Scientist: The target is a DUF1320 domain-containing protein: MSQYAQLADMREAFGDEELVLVTTPEGQPRETIDASRVNTELVTASAEIDSYLRQRYQMPINGTDPMIARVCCDIARWRLWNRSDVEPSNAVRGGYKDAVAWLKAVNVGNVTLDGEIAINVGTDFSNFVARRPAFVGRGP

The starting minibinder has 68 residues: QSASGTAAERHARKKRLRGRRLPRAEELQLLRDSLVDFAEDAWDIIKRLGLKSVDEHVNYIMARAAAN

Here is the predicted structure of the unmutated complex.
Amino acid sequence: MSQYAQLADMREAFGDEELVLVTTPEGQPRETIDASRVNTELVTASAEIDSYLRQRYQMPINGTDPMIARVCCDIARWRLWNRSDVEPSNAVRGGYKDAVAWLKAVNVGNVTLDGEIAINVGTDFSNFVARRPAFVGRGP
Amino acid sequence: QSASGTAAERHARKKRLRGRRLPRAEELQLLRDSLVDFAEDAWDIIKRLGLKSVDEHVNYIMARAAAN
């Protein structure tokens, strides 16, 4: 099974303070990151990404597009916050919404994954491959 | 709609149980709830996949994630 991001990626993207906060059960000292909890969410997010991408791309994917790791981290972050005793911020929600939007863009052919082997889905896909999808380049 | 209930029911369960250490069964229920939430937000993708329900899609993910 592929895992598209690692604990180190989460630490780099979000920082240790956040990860300690969202992986510490209520009533426990907020001292260390629960790496097992983070890895569980990364595995789950990776399985989710596979389940959506397998309609457009042959499995397993290589995971070379850096957005795959970004989406994996943002989904894992969202789940960690939603299991914590603190409400997710607008930034966390925004990352989650961007991840969903990106997966939708790949599914309709507006984003292509150049390092992967596409399943032939007809002529509409070839039209989108001719240029970079505009809404990916415009942000969330 | 999902067999996990409505979005409001899943939200209420999450708020009641968040931050707590939970038995395995409740942990898996909250995991399923989060997968259902994500799948419902990506519903037009699920429709293109030809899946009959969000639950069918979530079961696929749960089987792969639970082997962790």
């Amino acid at each position: 099974m592929s895992q598209y991001a690692q604990l180190a990626d989460m630490r780099e993207a979000f920082g240790d303070e956040e990860l300690v906060l969202v992986t510490t059960p209520e009533g426990q000292p907020r001292e260390t990151i629960d790496a097992s909890r983070v890895n569980t969410e990364l595995v789950t997010a990776s399985a989710e990404i596979d389940s959506y991408l397998r309609q457009r791309y042959q499995m397993p994917i290589n995971g070379t597009d850096p957005m795959i790791a970004r989406v994996c981290c943002d989904i894992a972050r969202w789940r960690l916050w939603n299991r914590s005793d603190v409400e997710p911020s607008n930034a966390v929600r925004g990352g989650y919404k961007d991840a969903v939007a990106w997966l939708k863009a790949v599914n309709v052919g507006n984003v292509t994954l150049d390092g992967e082997i596409a399943i032939n889905v007809g002529t509409d896909f070839s039209n989108f491959v001719a240029r970079r999808p505009a809404f990916v380049g415009r942000g969330p | 709609q999902s067999a996990s209930g409505t979005a409001a029911e899943r939200h209420a369960r999450k708020k009641r149980l968040r931050g707590r250490r939970l038995p395995r069964a409740e942990e898996l229920q909250l995991l399923r709830d989060s997968l259902v939430d994500f799948a419902e937000d990506a519903w037009d993708i699920i429709k293109r996949l030809g899946l009959k329900s969000v639950d069918e899609h979530v079961n696929y993910i749960m089987a792969r994630a639970a082997a962790n």

Where do they meet?

Colleague: Binder helices 2 and 3 lie against target helices carrying T44, E48, S51, Y52 and K104, while a binder loop reaches target residues around R83. Every structure and change in binding here is predicted, not measured.

Scientist: Binder R64 rests against target M1 and A47 and forms a salt bridge with D50. What does R64H do?

Colleague: It is computed to be unfavorable. No reliable pose emerges, but histidine, shorter and mostly neutral, probably cannot maintain the bridge.

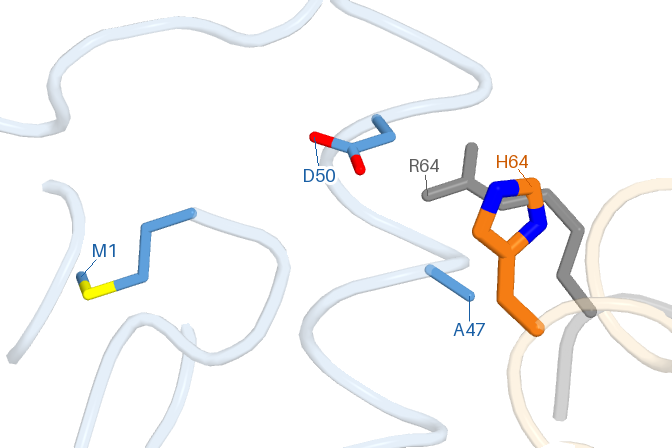
R64H beside target M1, A47 and D50, with the old side chain gray, the new one orange and target residues blue. Dashes in these pictures mark polar contacts in a single prediction; only those that persist from model to model count as bonds in the text.

Scientist: Binder A65 touches target T44. What about A65V?

Colleague: That is computed to be neutral, so alanine stays. Valine also touches T44, while contacts elsewhere are both gained and lost.

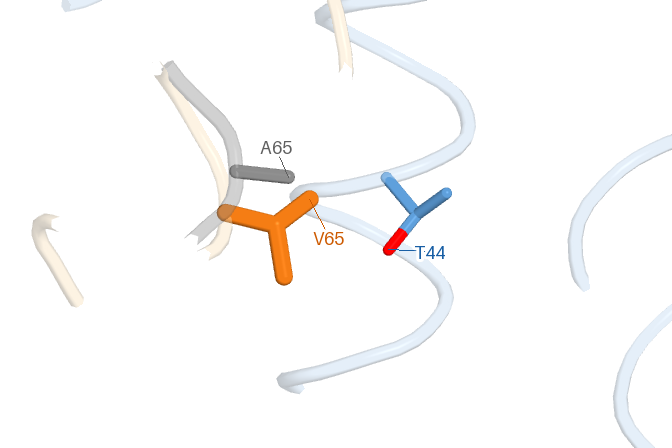
A65V beside target T44.

Scientist: And R64K, replacing the arginine paired with target D50?

Colleague: This mutant is computed to be unfavorable, and its placement is uncertain. Lysine keeps the charge, so arginine's reach or forked tip may matter.

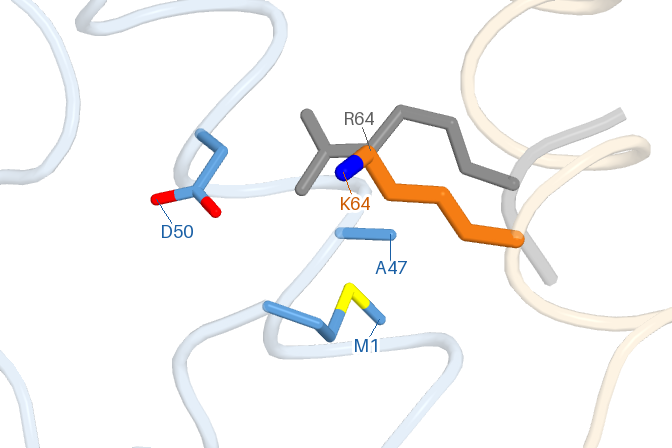
R64K beside target M1, A47 and D50.

Scientist: How about L31F with I45N? The leucine contacts target T44, and the isoleucine target Y52, K104 and N107.

Colleague: Together they are computed to be strongly unfavorable, without a dependable structure. The ring might crowd the interface, or asparagine might weaken nonpolar packing, but their effects cannot be separated.

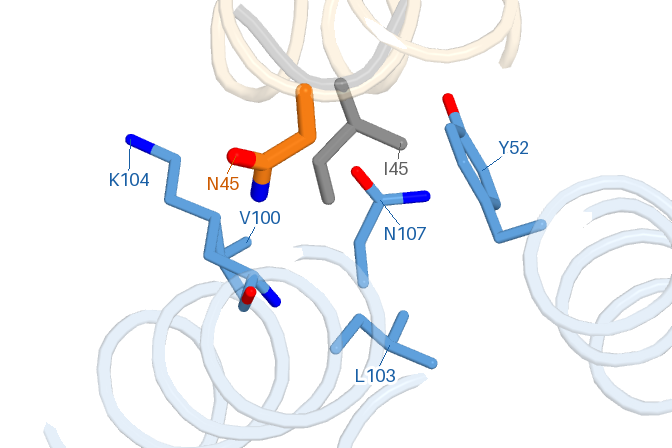
I45N laid onto the earlier pose, near target Y52, K104 and N107.

Scientist: Binder H57 packs against target S51 and Y52, hydrogen-bonding to both. What happens with H57F?

Colleague: It is computed to be very unfavorable. The new contacts are unclear, but phenylalanine's ring cannot make those hydrogen bonds, a plausible cause.

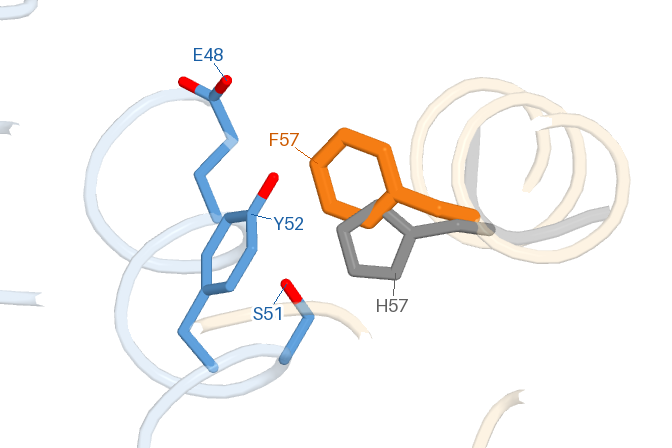
H57F laid onto the earlier pose, near target E48, S51 and Y52.

Scientist: Binder R20 makes a backbone hydrogen bond to target R83. How does R20A fare?

Colleague: The edit is computed to be highly unfavorable and leaves the pose in doubt. Alanine has the same backbone atoms, so that bond alone doesn't explain it.

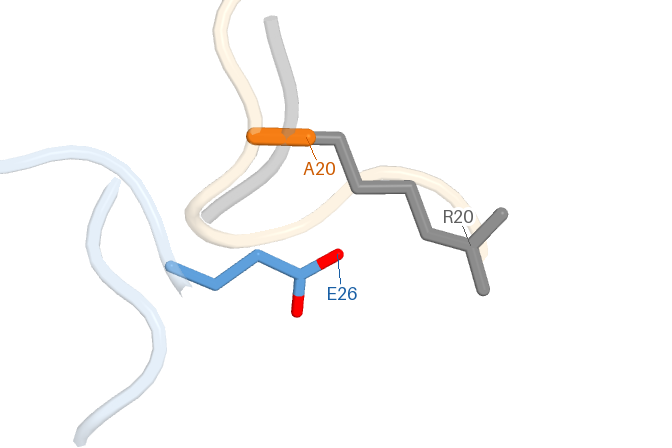
R20A laid onto the earlier pose, near target E26.

Scientist: Suppose D44T accompanies R64K. The original residues form salt bridges with target K104 and D50, respectively.

Colleague: That pair is computed to be strongly unfavorable, with no trustworthy pose. The penalty exceeds that of R64K alone, suggesting that the aspartate's bridge also contributes.

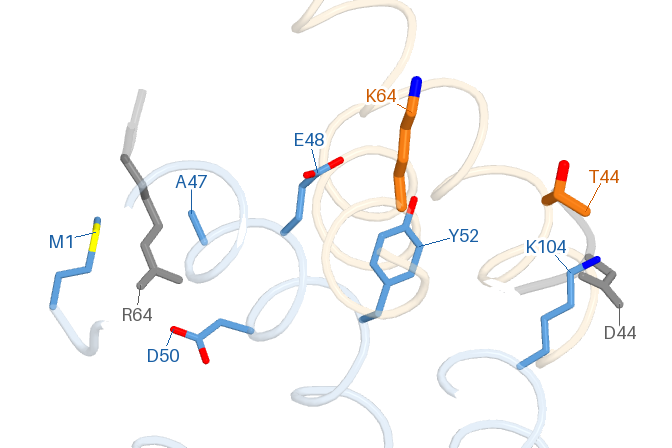
R64K and D44T laid onto the earlier pose, near target A47, D50 and K104.

Scientist: What about D44E with R64K, at those same two bridges?

Colleague: This too is computed to be very unfavorable, and its contacts are unresolved. Both charges survive, so side-chain geometry probably counts as well.

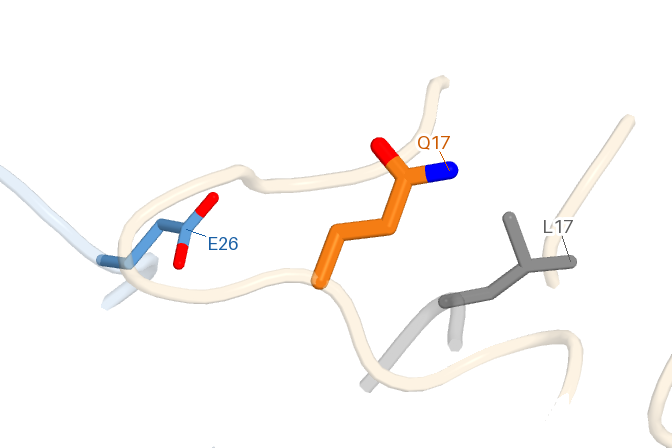
R64K beside target M1, A47 and D50.

Scientist: Binder L17, in helix 1, only grazes target R83. What does L17Q do?

Colleague: Glutamine is computed to be highly unfavorable. The mutant has no clear placement, and so faint an original contact doesn't account for the loss.

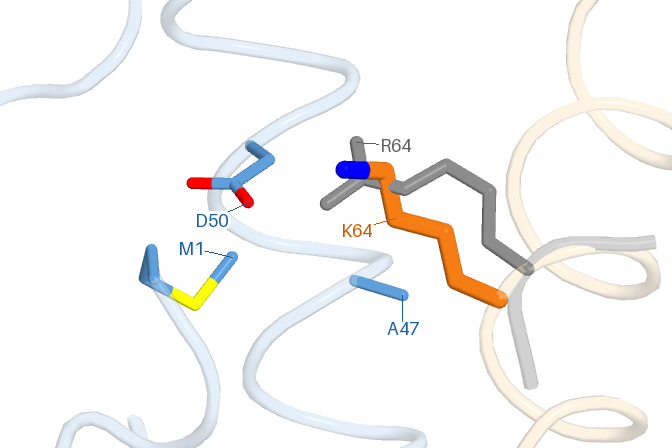
R64K beside target M1, A47 and D50.

Scientist: Binder I61 nestles against target A47, E48 and S51. And I61Y?

Colleague: It is computed to be strongly unfavorable, so the starting sequence remains the working design. The pose is uncertain, but tyrosine may be too bulky for this spot.

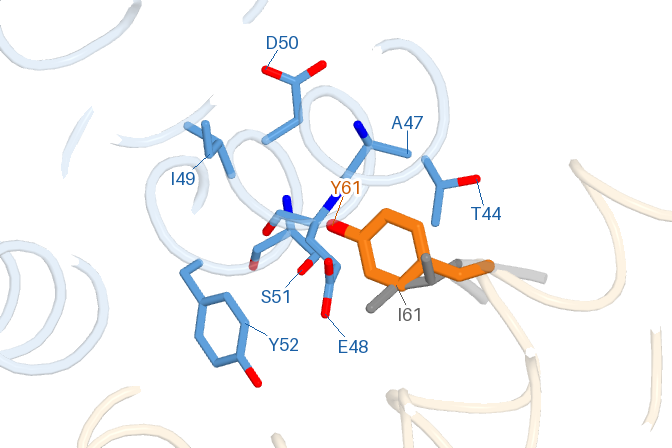
I61Y laid onto the earlier pose, near target A47, E48 and S51.

Scientist: In helix 2, binder L30 leans on target R83. What about L30F?

Colleague: That is computed to be strongly favorable and becomes the working design. Phenylalanine covers both target N82 and R83, and binder S34 gains a hydrogen bond to N82, though a few packing contacts disappear elsewhere. The flat ring probably suits these broad polar side chains.

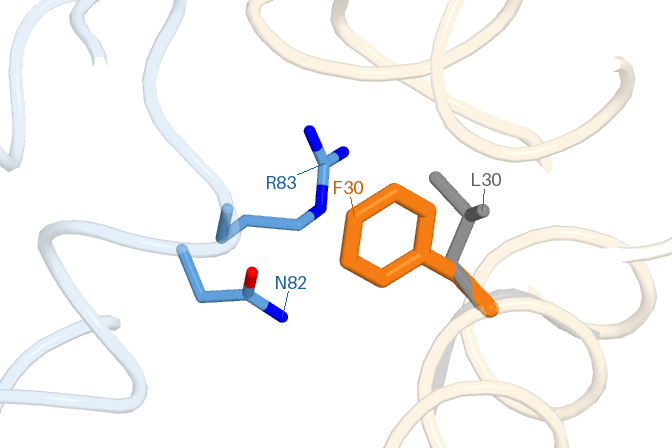
L30F beside target N82 and R83.

Scientist: Binder R48, late in helix 2, has no lasting target contact. Does R48G matter?

Colleague: It is computed to be favorable and is kept. Glycine has no steady partner either, so contacts leave the gain unexplained.

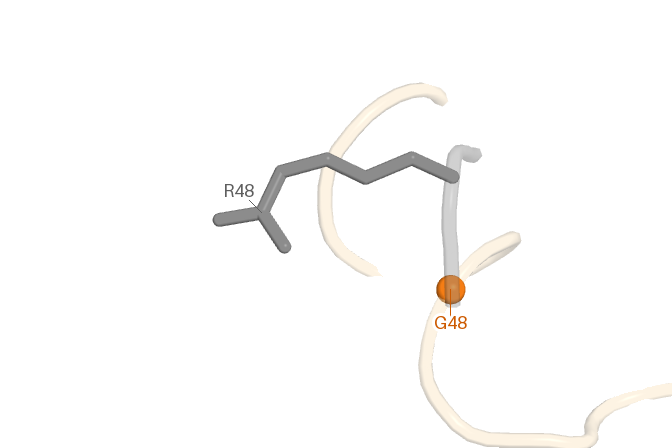
R48G, with the old binder laid onto the new pose and no target residue close enough to draw.

Scientist: Take L51Y with A65V. The loop leucine touches target Y52 and Q55, and the alanine now just brushes target T44.

Colleague: The combination is computed to be favorable, and both edits carry forward. Tyrosine packs against target S51 and R54, hydrogen-bonding to R54 and the S51 backbone, while valine sits against T44. A65V alone is neutral in the starting design, which hints that tyrosine contributes more, but the backgrounds differ.

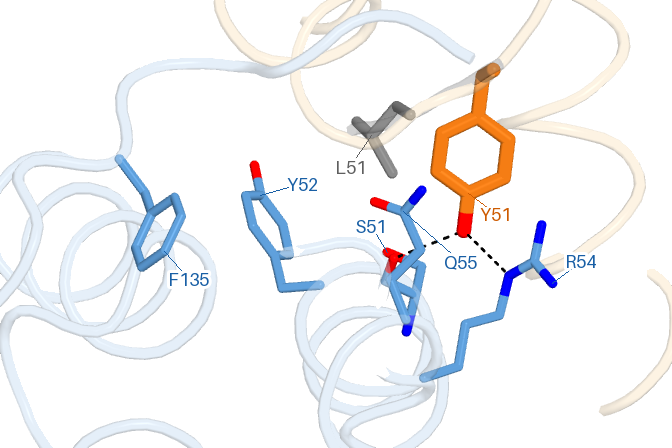
L51Y near target S51, Y52, R54 and Q55.

Scientist: What about L31I, where the leucine meets target T44?

Colleague: Computed to be favorable, it joins the working design. Isoleucine only skims target T40, E41, T44 and R79. Binder E27 gains packing against target R83, but the nearby binder loop loses contacts, so there is no clear explanation.

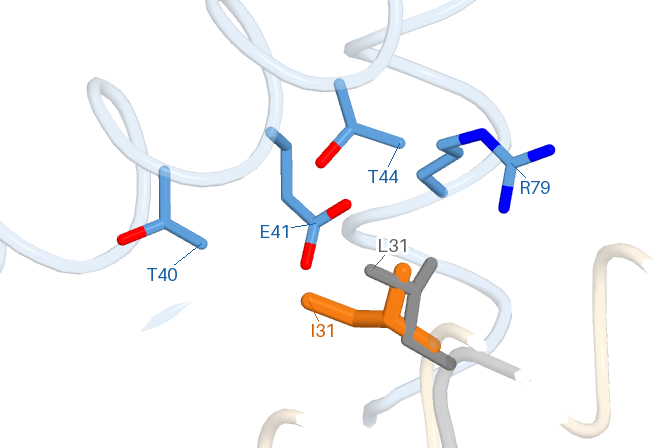
L31I near target T40, E41, T44 and R79.

Scientist: Binder I46 now lightly touches target Y52. How does I46V compare?

Colleague: It is computed to be about equal and isn't kept. Valine makes no steady contact, while binder I45 settles against Y52, perhaps compensating.

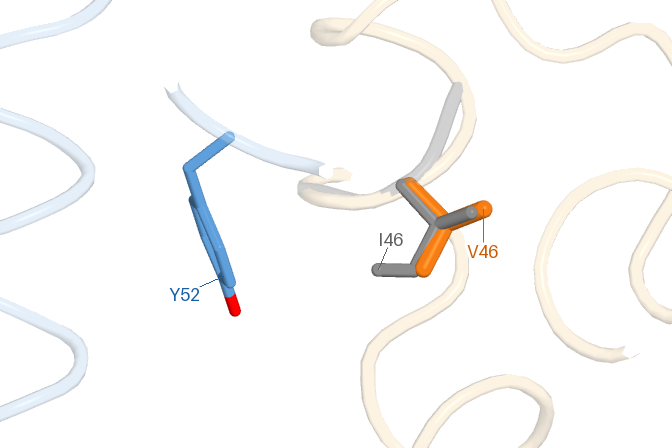
I46V beside target Y52.

Scientist: Consider L49E with Y60E. The leucine contacts target Y52 and N107, with a backbone hydrogen bond to Q55. The tyrosine lies across target D50, S51 and R54.

Colleague: This mutant is computed to be very unfavorable. Binder E49 keeps the Y52 and Q55 contacts and hydrogen-bonds to target N107, and binder E60 forms a salt bridge with target R54. However, binder Y51 and H57 lose their hydrogen bonds to target S51. Those losses and reduced nonpolar packing may outweigh the gains, though neither edit can be blamed alone.

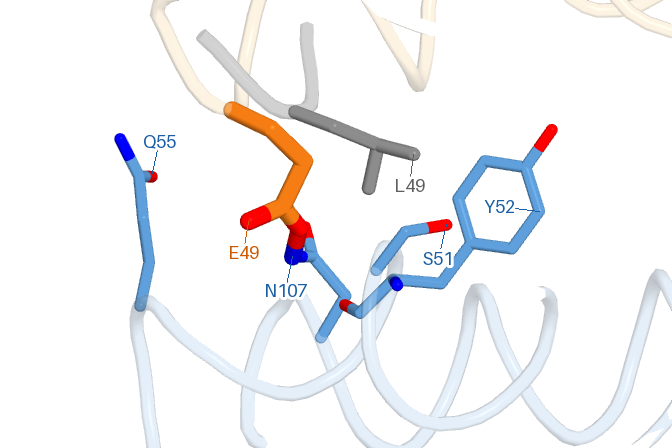
L49E near target S51, Y52, Q55 and N107.

Scientist: Binder K14 hydrogen-bonds to target N82. What does K14R change?

Colleague: The effect is computed to be neutral, so lysine stays. Arginine adds a bond to the N82 backbone and a salt bridge with target E87. Competition from water may offset them.

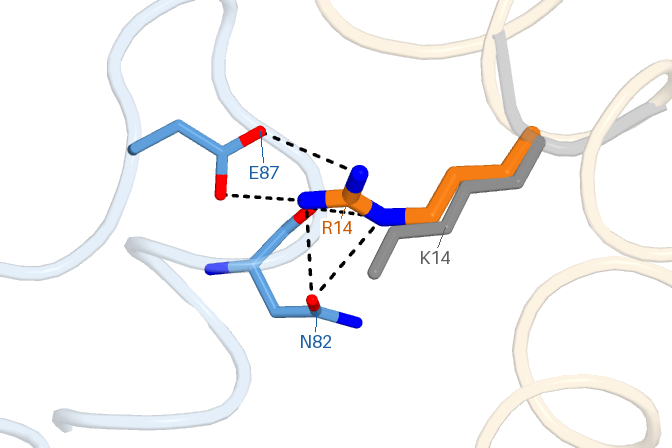
K14R beside target N82 and E87.

Scientist: Binder I45 now sits loosely by target Y52, V100 and K104. And I45D?

Colleague: It is computed to make little difference and is left out. Aspartate forms a salt bridge with K104, perhaps just repaying the cost of shedding water.

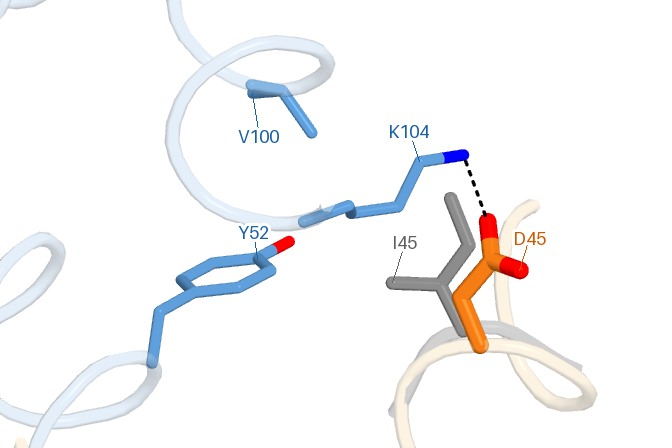
I45D near target Y52, V100 and K104.

Scientist: Which design is best overall?

Colleague: The one with L30F, L31I, R48G, L51Y and A65V, computed to be far more favorable than the start: QSASGTAAERHARKKRLRGRRLPRAEELQFIRDSLVDFAEDAWDIIKGLGYKSVDEHVNYIMARVAAN

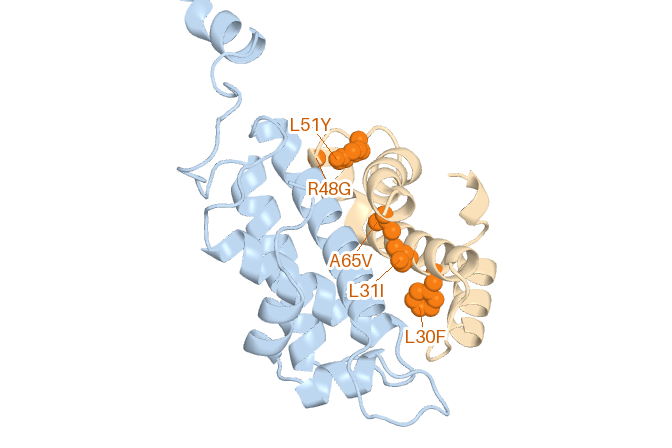
The final complex, with the target pale blue, the binder pale orange and side chains that differ from the start as orange spheres.

Scientist: So what does this target want from a binder?

Colleague: The predictions favor an aromatic ring at binder position 30 against target N82 and R83, and hydrogen-bonding rings at binder 51 and 57 around target S51. They prefer arginine at binder 64, facing target D50, and isoleucine at binder 31 and 61. They also favor binder L17, R20 and G48, for unclear reasons, and probably D44.

Binder positions 14, 45 and 46 tolerate some change. The predictions argue against tyrosine at 61, against glutamates replacing L49 and Y60 together, and against assuming that an equal charge or an extra salt bridge is enough.